The target was the bacterial molybdopterin synthase catalytic subunit.

Target sequence: MSVLETYSHISSSPIFISSQAPDIPEMGGFVLFSGIVRNLNEGKKVTHLEYEAYTPMADEMIRGILEDARKKWDLLHANCIHRVGKLEISEIAVIVETGSIHRAEAYESNRYIIDRVKHEVPIWKREFYLDGSSEWSKGCVHESH

Starting minibinder sequence: MSEEEARRILEGMTPEERQVVRDFVEFLLRRADTPALRRLLRAVEEGADAEELARLMMEAGAANAIVKEYIRQFLEFFRRVFRDNR

Co-folded model of the target and the binder:
Amino acid sequence: MSVLETYSHISSSPIFISSQAPDIPEMGGFVLFSGIVRNLNEGKKVTHLEYEAYTPMADEMIRGILEDARKKWDLLHANCIHRVGKLEISEIAVIVETGSIHRAEAYESNRYIIDRVKHEVPIWKREFYLDGSSEWSKGCVHESH
Amino acid sequence: MSEEEARRILEGMTPEERQVVRDFVEFLLRRADTPALRRLLRAVEEGADAEELARLMMEAGAANAIVKEYIRQFLEFFRRVFRDNR
Repeated sequence: MSVLETYSHISSSPIFISSQAPDIPEMGGFVLFSGIVRNLNEGKKVTHLEYEAYTPMADEMIRGILEDARKKWDLLHANCIHRVGKLEISEIAVIVETGSIHRAEAYESNRYIIDRVKHEVPIWKREFYLDGSSEWSKGCVHESH
Repeated sequence: MSEEEARRILEGMTPEERQVVRDFVEFLLRRADTPALRRLLRAVEEGADAEELARLMMEAGAANAIVKEYIRQFLEFFRRVFRDNR
């Protein structure tokens, strides 16, 4: 049986927030971040987005980021899924989950994971604007500060 | 993927697009450090044209089947993002 086109951290299908935290008895802190498609960027009205990724590399890099976070904060849970393809306004582009004994580590690691994913992982965003134009960009615009 | 297809995909790269290719080759080197991939990285850094880069990509893929598949997938990604949708 072949599962060669299955990836854990990149999804071409819509992704959704779970209604329940993972069932881990030792976990006292669970933090969930979701990046959501907005209808405005830098003064332009956005109608929809497209995300493209070089999936094998993006998936592996996200796995490595999660492994680093697990070791650094001794996490009980860490996951990240980034959506690719066409996204409408208000759809979820990315979910990051972290779980730890206490809340501090879950917050710190969650921020670490999303910052590294946005800065390092080759996921490209194409924004489509109300005037019919579009632009490709890498997903992070706050690299200098 | 043929060498000619790779050449057409890589034709006319901007500095940003060259950086994307460089990042990909560095990724491959961390996984499979080979003389062919080192030659490819140097060529990217030195500003080699699409014909030379395509040839070097095909050579790197011929030496390693996993590298060949990564190169094919990367070129498909590059085409979709930087060549299609114009």

Every structure and outcome here was computed, with nothing measured in a laboratory.

The first variant carried F74R in helix 5 of the binder. The starting design, our initial parent, had no reliable placement on the target, so Phe74 had no assignable contacts. As a result of F74R, predicted affinity decreased. The placement stayed uncertain, leaving no contacts to explain the loss.

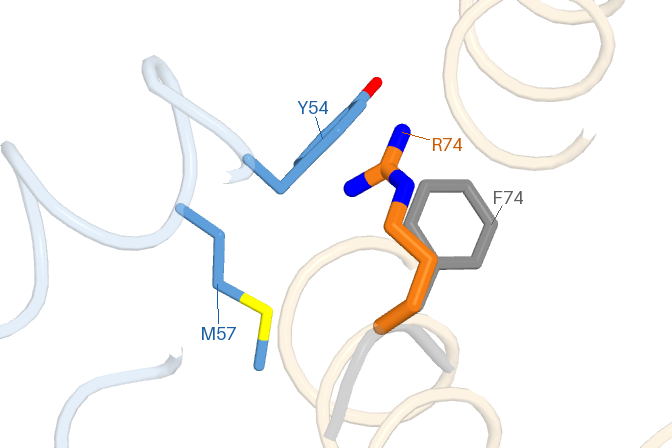
F74R near target Tyr54 and Met57, with the old binder overlaid on the new pose, the old side chain gray, the new one orange and target residues blue. Throughout, dashed lines are the polar contacts of just the one model drawn; the text counts only contacts that most of the models share.

Next came F27Q, replacing a helix 2 aromatic ring, also without known partners, with a polar amide. The predicted effect was neutral for binding. Gln27 could not be located against the target either, and the parent stayed.

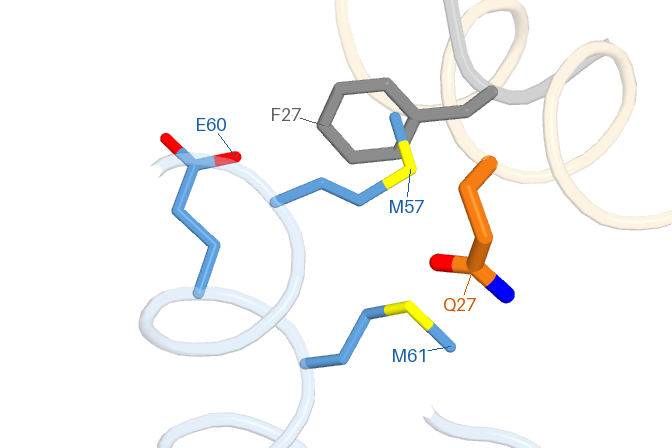
F27Q beside target Met57, Glu60 and Met61.

R80N removed a positive charge from helix 5, where the contacts of binder Arg80 were undefined. For this binder, the substitution was predicted to make little difference. The complex remained unresolved, and Arg80 was retained.

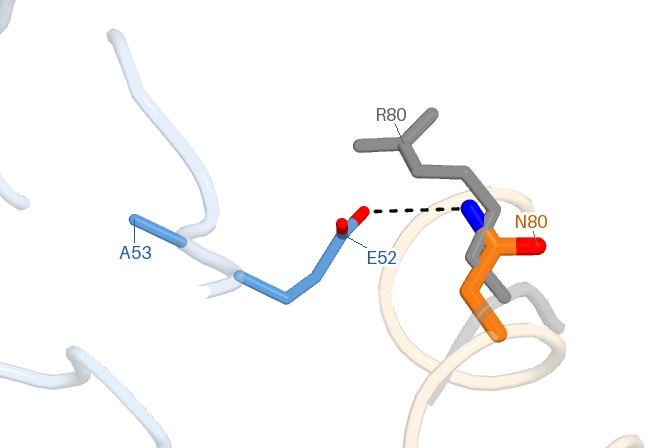
R80N beside target Glu52 and Ala53.

Then F27Y, F74M and F77M were examined together, replacing binder phenylalanines with no established contacts. Predicted binding was essentially unaffected, and none was kept. A definite pose did emerge, however. Binder Tyr27 lay against target Tyr54, Met57 and Glu60, binder Met74 grazed target Tyr54, and binder Met77 met target Tyr54 and Trp124.

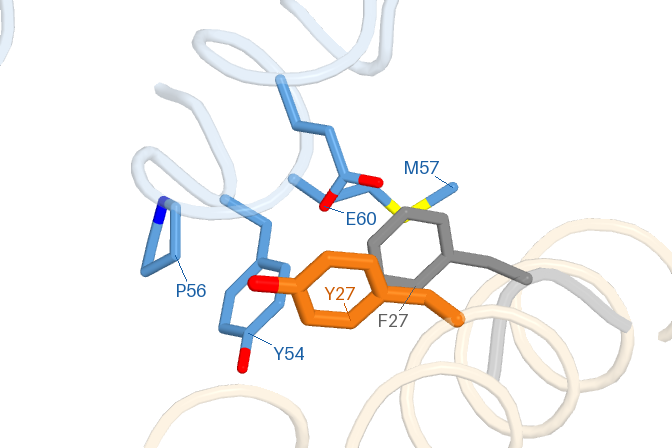
F27Y beside target Tyr54, Pro56, Met57 and Glu60.

Another variant combined F27Q, Y70F and F77E, at aromatic positions whose partners in the parent were unknown. Once these were introduced, the modelled interaction weakened. No dependable pose appeared. Trading rings for polar groups may have removed useful nonpolar surface, but no single substitution could be blamed.

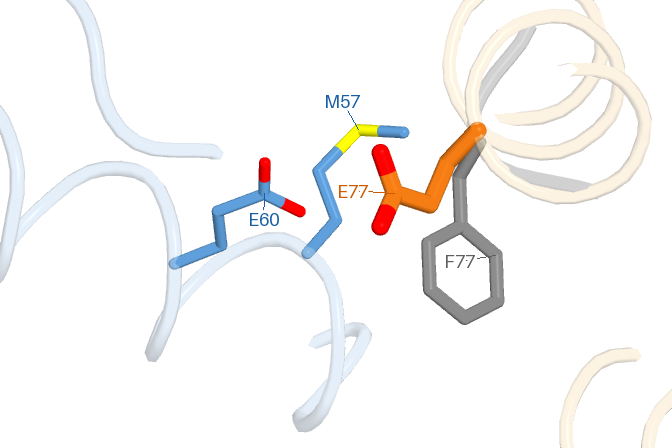
F77E near target Met57 and Glu60, with the old binder overlaid on the new pose.

V20Y enlarged binder Val20, a helix 2 residue with no defined contacts. It was computed to be roughly neutral for binding. The extra ring did not settle the binder's placement, and the parent stood.

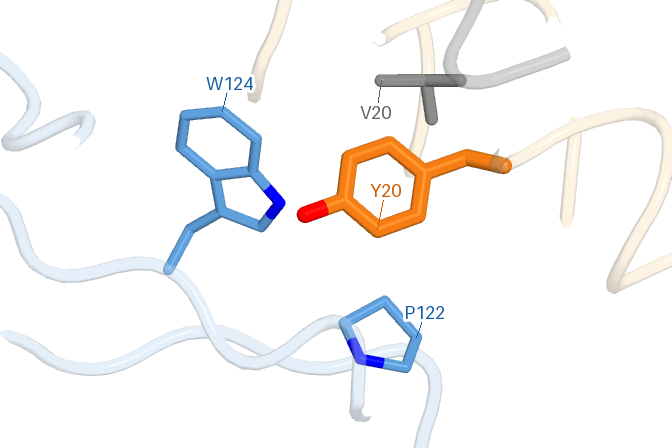
V20Y beside target Pro122 and Trp124.

D23L exchanged binder Asp23, likewise in helix 2 and without assignable partners, for a nonpolar residue of similar size. As a result, predicted affinity increased greatly, and this variant became the parent. The binder now had a defined pose, with its Leu23 lightly touching target Met57 and Met61. Such slight contact suggested that much of the gain came from removing a carboxylate, which is costly to strip of water beside methionines.

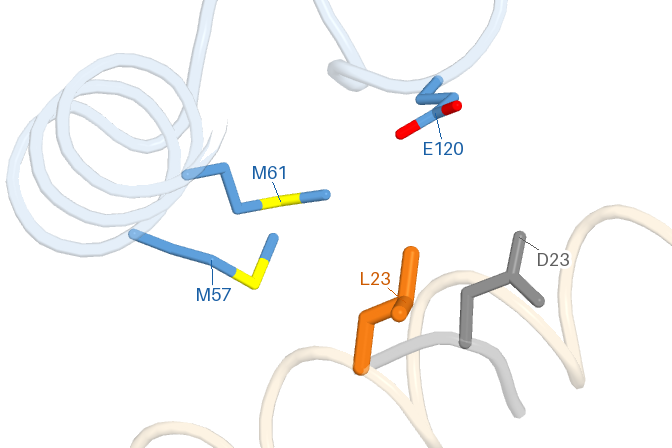
D23L beside target Met57, Met61 and Glu120.

On this parent, R80E reversed the charge of binder Arg80, which formed a salt bridge with Glu52 on a target strand. The predicted effect was unfavorable for binding. Binder Glu80 sat near target Glu50 and Glu52, which probably repelled it. Elsewhere, binder Gln73 gained a hydrogen bond to target Tyr54, while binder Glu16 came away from target Trp124. Arginine stayed.

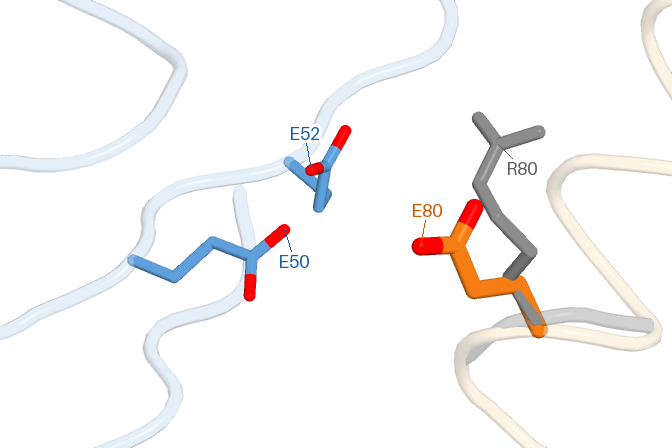
R80E beside target Glu50 and Glu52.

F24V, E69R and F77V came together. Binder Phe24 had rested on target Tyr54, binder Glu69 on target Val3, and binder Phe77 across target Glu52, Ala53, Tyr54 and Trp124. For this binder, the combination was predicted to hinder binding severely, and it was dropped. The pose shifted: Val24 met target Met57, Arg69 brushed target Tyr54, and Val77 kept only target Trp124. Binder Phe27 left target Tyr54 and Pro56, while binder Glu16 and Gln19 reached target Val141. The valines may have been too small to hold the original arrangement.

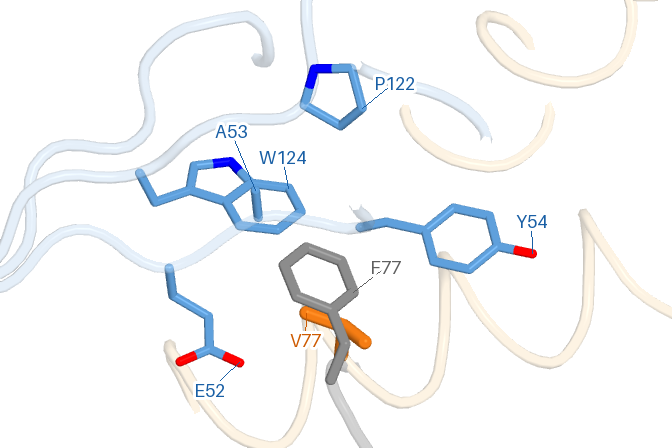
F77V beside target Glu52, Ala53, Tyr54, Pro122 and Trp124.

V20Y, R31K and Q73L were examined next. Binder Val20 had no steady partner, binder Arg31 formed salt bridges with target Glu5 and Glu60, and binder Gln73 leaned on target Tyr54. Predicted binding was greatly diminished, so the parent stood. Tyr20 packed against target Pro122 and Lys138 and hydrogen-bonded to target Trp124, and Leu73 stayed on target Tyr54, but Lys31 scarcely reached target Glu60. The lost salt bridges may have outweighed the added packing, though the substitutions were not separated on this parent.

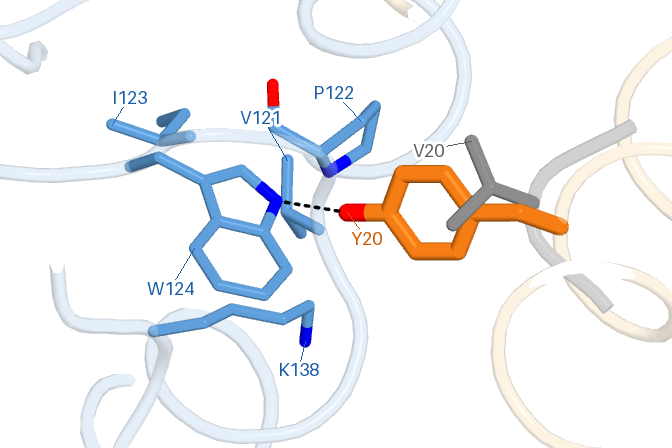
V20Y beside target Val121, Pro122, Ile123, Trp124 and Lys138.

F27V shrank binder Phe27, whose ring spanned target Tyr54, Pro56, Met57 and Glu60. Once it was introduced, the modelled interaction weakened sharply. The binder could no longer be placed reliably, suggesting that this ring was an anchor that a short, branched side chain could not replace. Phe27 was kept.

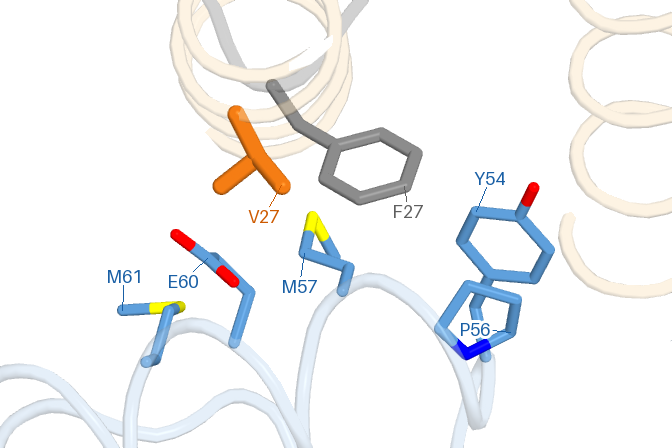
F27V beside target Tyr54, Pro56, Met57, Glu60 and Met61.

The following variant carried R31F, F74M and R80Y. Binder Arg31 had paired with target Glu5 and Glu60, binder Phe74 had touched target Tyr54, and binder Arg80 had paired with target Glu52. The set was highly unfavorable for predicted binding and was discarded. No trustworthy pose remained. Losing both positive charges opposite an acidic surface was a plausible cause, although F74M could have contributed.

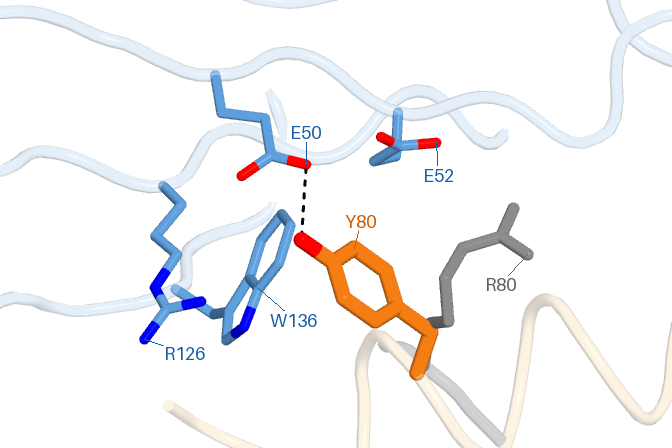
R80Y beside target Glu50, Glu52, Arg126 and Trp136.

Then came R30F, I66F and N85V. Binder Arg30 had a salt bridge to target Glu60, binder Ile66 skimmed target Val3, and binder Asn85, in a loop, skimmed target Arg126 and Trp136. As a result of these substitutions, predicted affinity fell steeply, and none was retained. Phe30 lay against target Glu60 without offsetting its charge, Phe66 and Val85 found no steady partners, and binder Phe77 lost contact with target Glu52. The missing ion pair probably accounted for part of the decline.

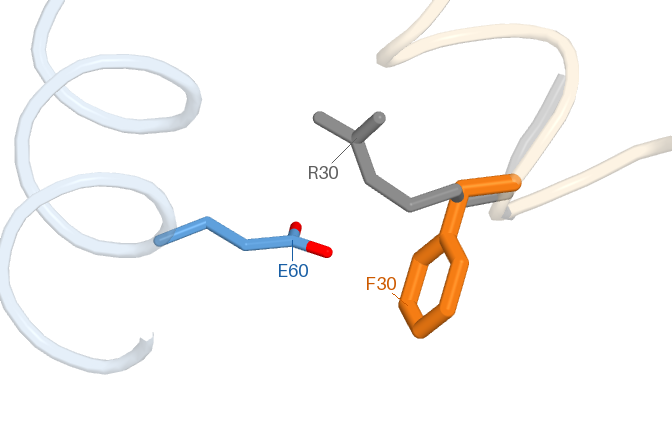
R30F beside target Glu60.

L23H replaced binder Leu23, at the edge of target Met57 and Met61. The predicted effect was unfavorable for binding, and leucine stayed. His23 did pack against target Met61, and binder Val20, Phe24 and Arg30 also gained contacts. With both aspartate and histidine faring worse than leucine, nonpolar character seemed to matter more here than closer packing.

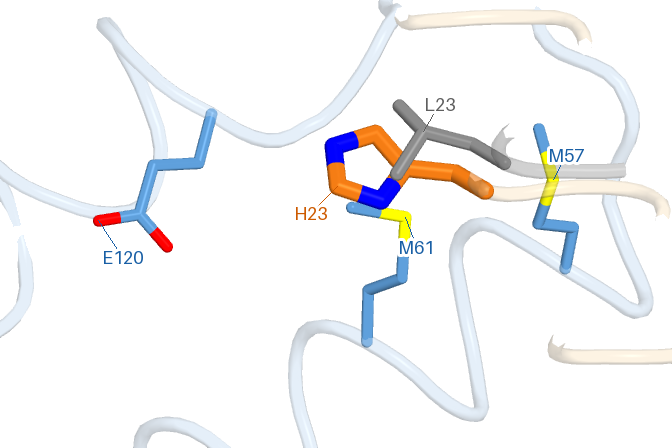
L23H beside target Met57, Met61 and Glu120.

R80M put a long, neutral side chain where binder Arg80 paired with target Glu52. For this binder, it was predicted to hinder binding, and it was set aside. Met80 still touched that glutamate but could form no salt bridge. Together with R80E, this suggested that the positive charge itself mattered once the binder was docked.

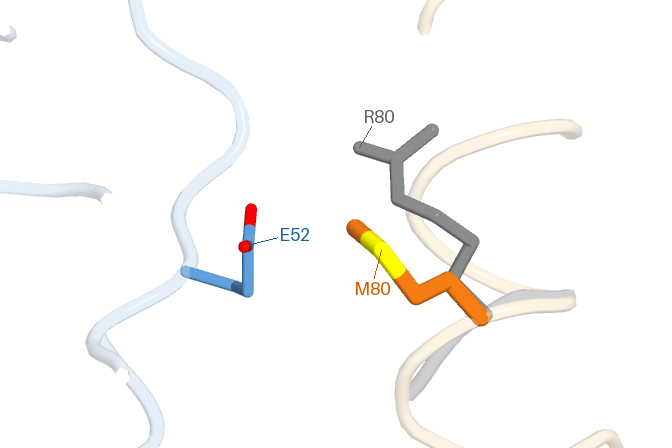
R80M beside target Glu52.

Next, Q73E was examined, at the helix 5 position where binder Gln73 rested on target Tyr54. Predicted binding was enhanced, and the variant, which also carried D23L, became the parent. Glu73 preserved the packing and added hydrogen bonds to target Tyr54 and to the side chain and backbone of target Ser2. A carboxylate is a strong hydrogen-bond acceptor, which likely suited these donors.

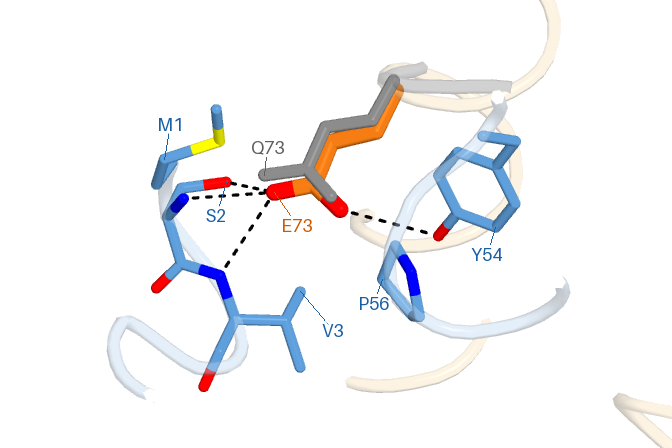
Q73E beside target Met1, Ser2, Val3, Tyr54 and Pro56.

F74Y added a hydroxyl to binder Phe74, another neighbor of target Tyr54. Once it was introduced, the modelled interaction weakened, so phenylalanine remained. Tyr74 had the same partner, and the contacts alone did not explain the loss. Its hydroxyl may have been partly buried without a compensating hydrogen bond.

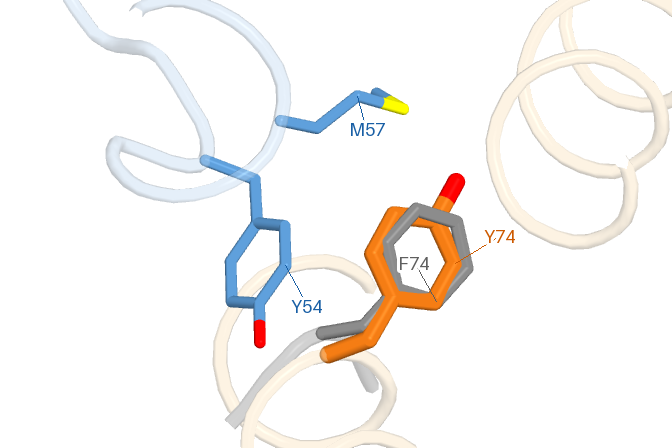
F74Y beside target Tyr54 and Met57.

Y70A, F77Y and N85S were combined. Binder Tyr70 had touched target Val3 and Pro56, with a backbone hydrogen bond to target Tyr54. Binder Phe77 had covered target Glu52, Ala53 and Tyr54, and binder Asn85 had hydrogen-bonded to target Arg126 and rested on target Trp136. The combination was favorable for predicted binding and became the parent.

Tyr77 kept the ring's contacts, extended onto target Trp124, and hydrogen-bonded to that residue and the backbone of target Pro122. Ala70 only grazed target Tyr54, Ser85 stayed against target Trp136, and binder Glu73 lost its hydrogen bond to target Tyr54. The new hydroxyl's bonds may have offset the losses, but no variant isolated their contribution.

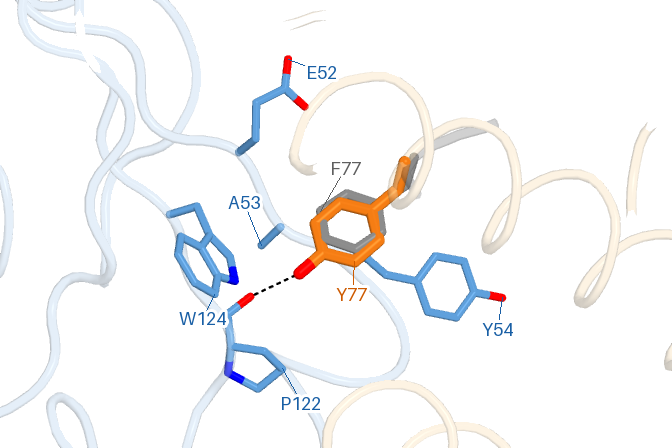
F77Y beside target Glu52, Ala53, Tyr54, Pro122 and Trp124.

Another variant brought E16N, F27V and V81E. Binder Glu16 had touched target Trp124 and formed a salt bridge with target Lys138. Binder Phe27 had spanned target Tyr54, Pro56, Met57 and Glu60, and binder Val81 had met target Glu52 and Trp124. As a result of these substitutions, predicted affinity decreased greatly, and the parent stood. The placement became uncertain, as with F27V alone. That substitution may have sufficed, though removing a salt bridge and putting an acid near target Glu52 could have added to the damage.

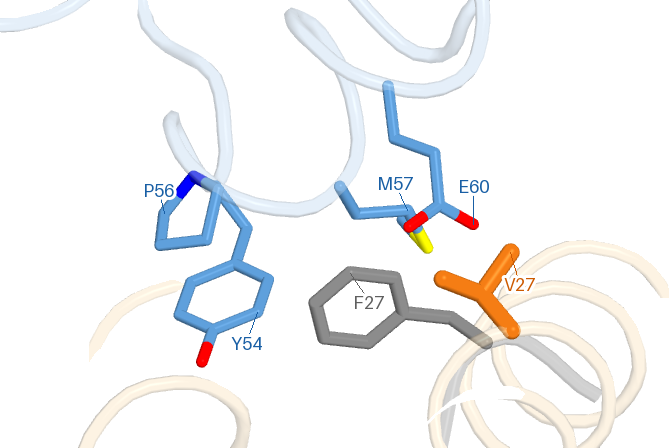
F27V near target Tyr54, Pro56, Met57 and Glu60, with the variant overlaid on the earlier design's pose.

The best design overall carried D23L, Y70A, Q73E, F77Y and N85S. It had a confidently modelled interface and was predicted to bind far better than the start.

Final sequence: MSEEEARRILEGMTPEERQVVRLFVEFLLRRADTPALRRLLRAVEEGADAEELARLMMEAGAANAIVKEAIREFLEYFRRVFRDSR

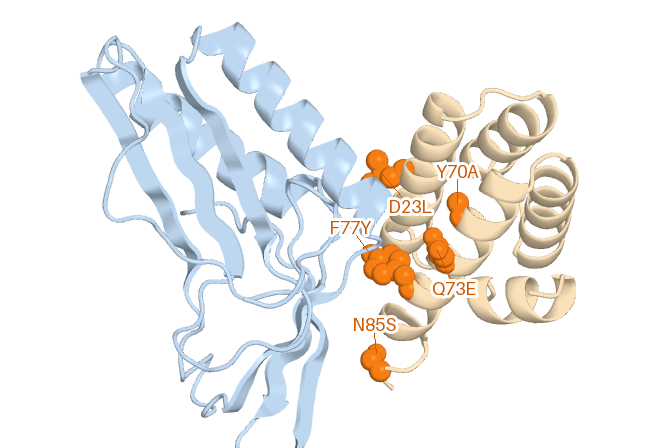
The whole final complex, with the target pale blue, the binder pale orange and side chains that differ from the start as orange spheres.

So what did this target want? The predictions favored a nonpolar, largely aromatic center on binder helices 2 and 5. Binder Phe24, Phe27, Phe74 and Tyr77 gathered around target Tyr54, with the clearest evidence for a large ring at position 27. Leucine suited binder position 23, which ended up against target Met61 and Pro122, while binder Val81 and Phe82 covered target Trp124. Tyrosine at 77 found hydrogen-bond partners, though it was favored only as part of a combination.

Around that center, the predictions favored complementary polar groups: binder Arg80 opposite target Glu52, glutamate at binder position 73 beside target Tyr54 and, less certainly, binder Arg30 and Arg31 near target Glu60 and binder Glu16 opposite target Lys138. On the binder, they disfavored aspartate or histidine at 23, valine at 27, arginine or tyrosine at 74 and, once it was docked, any tested loss of the positive charge at 80.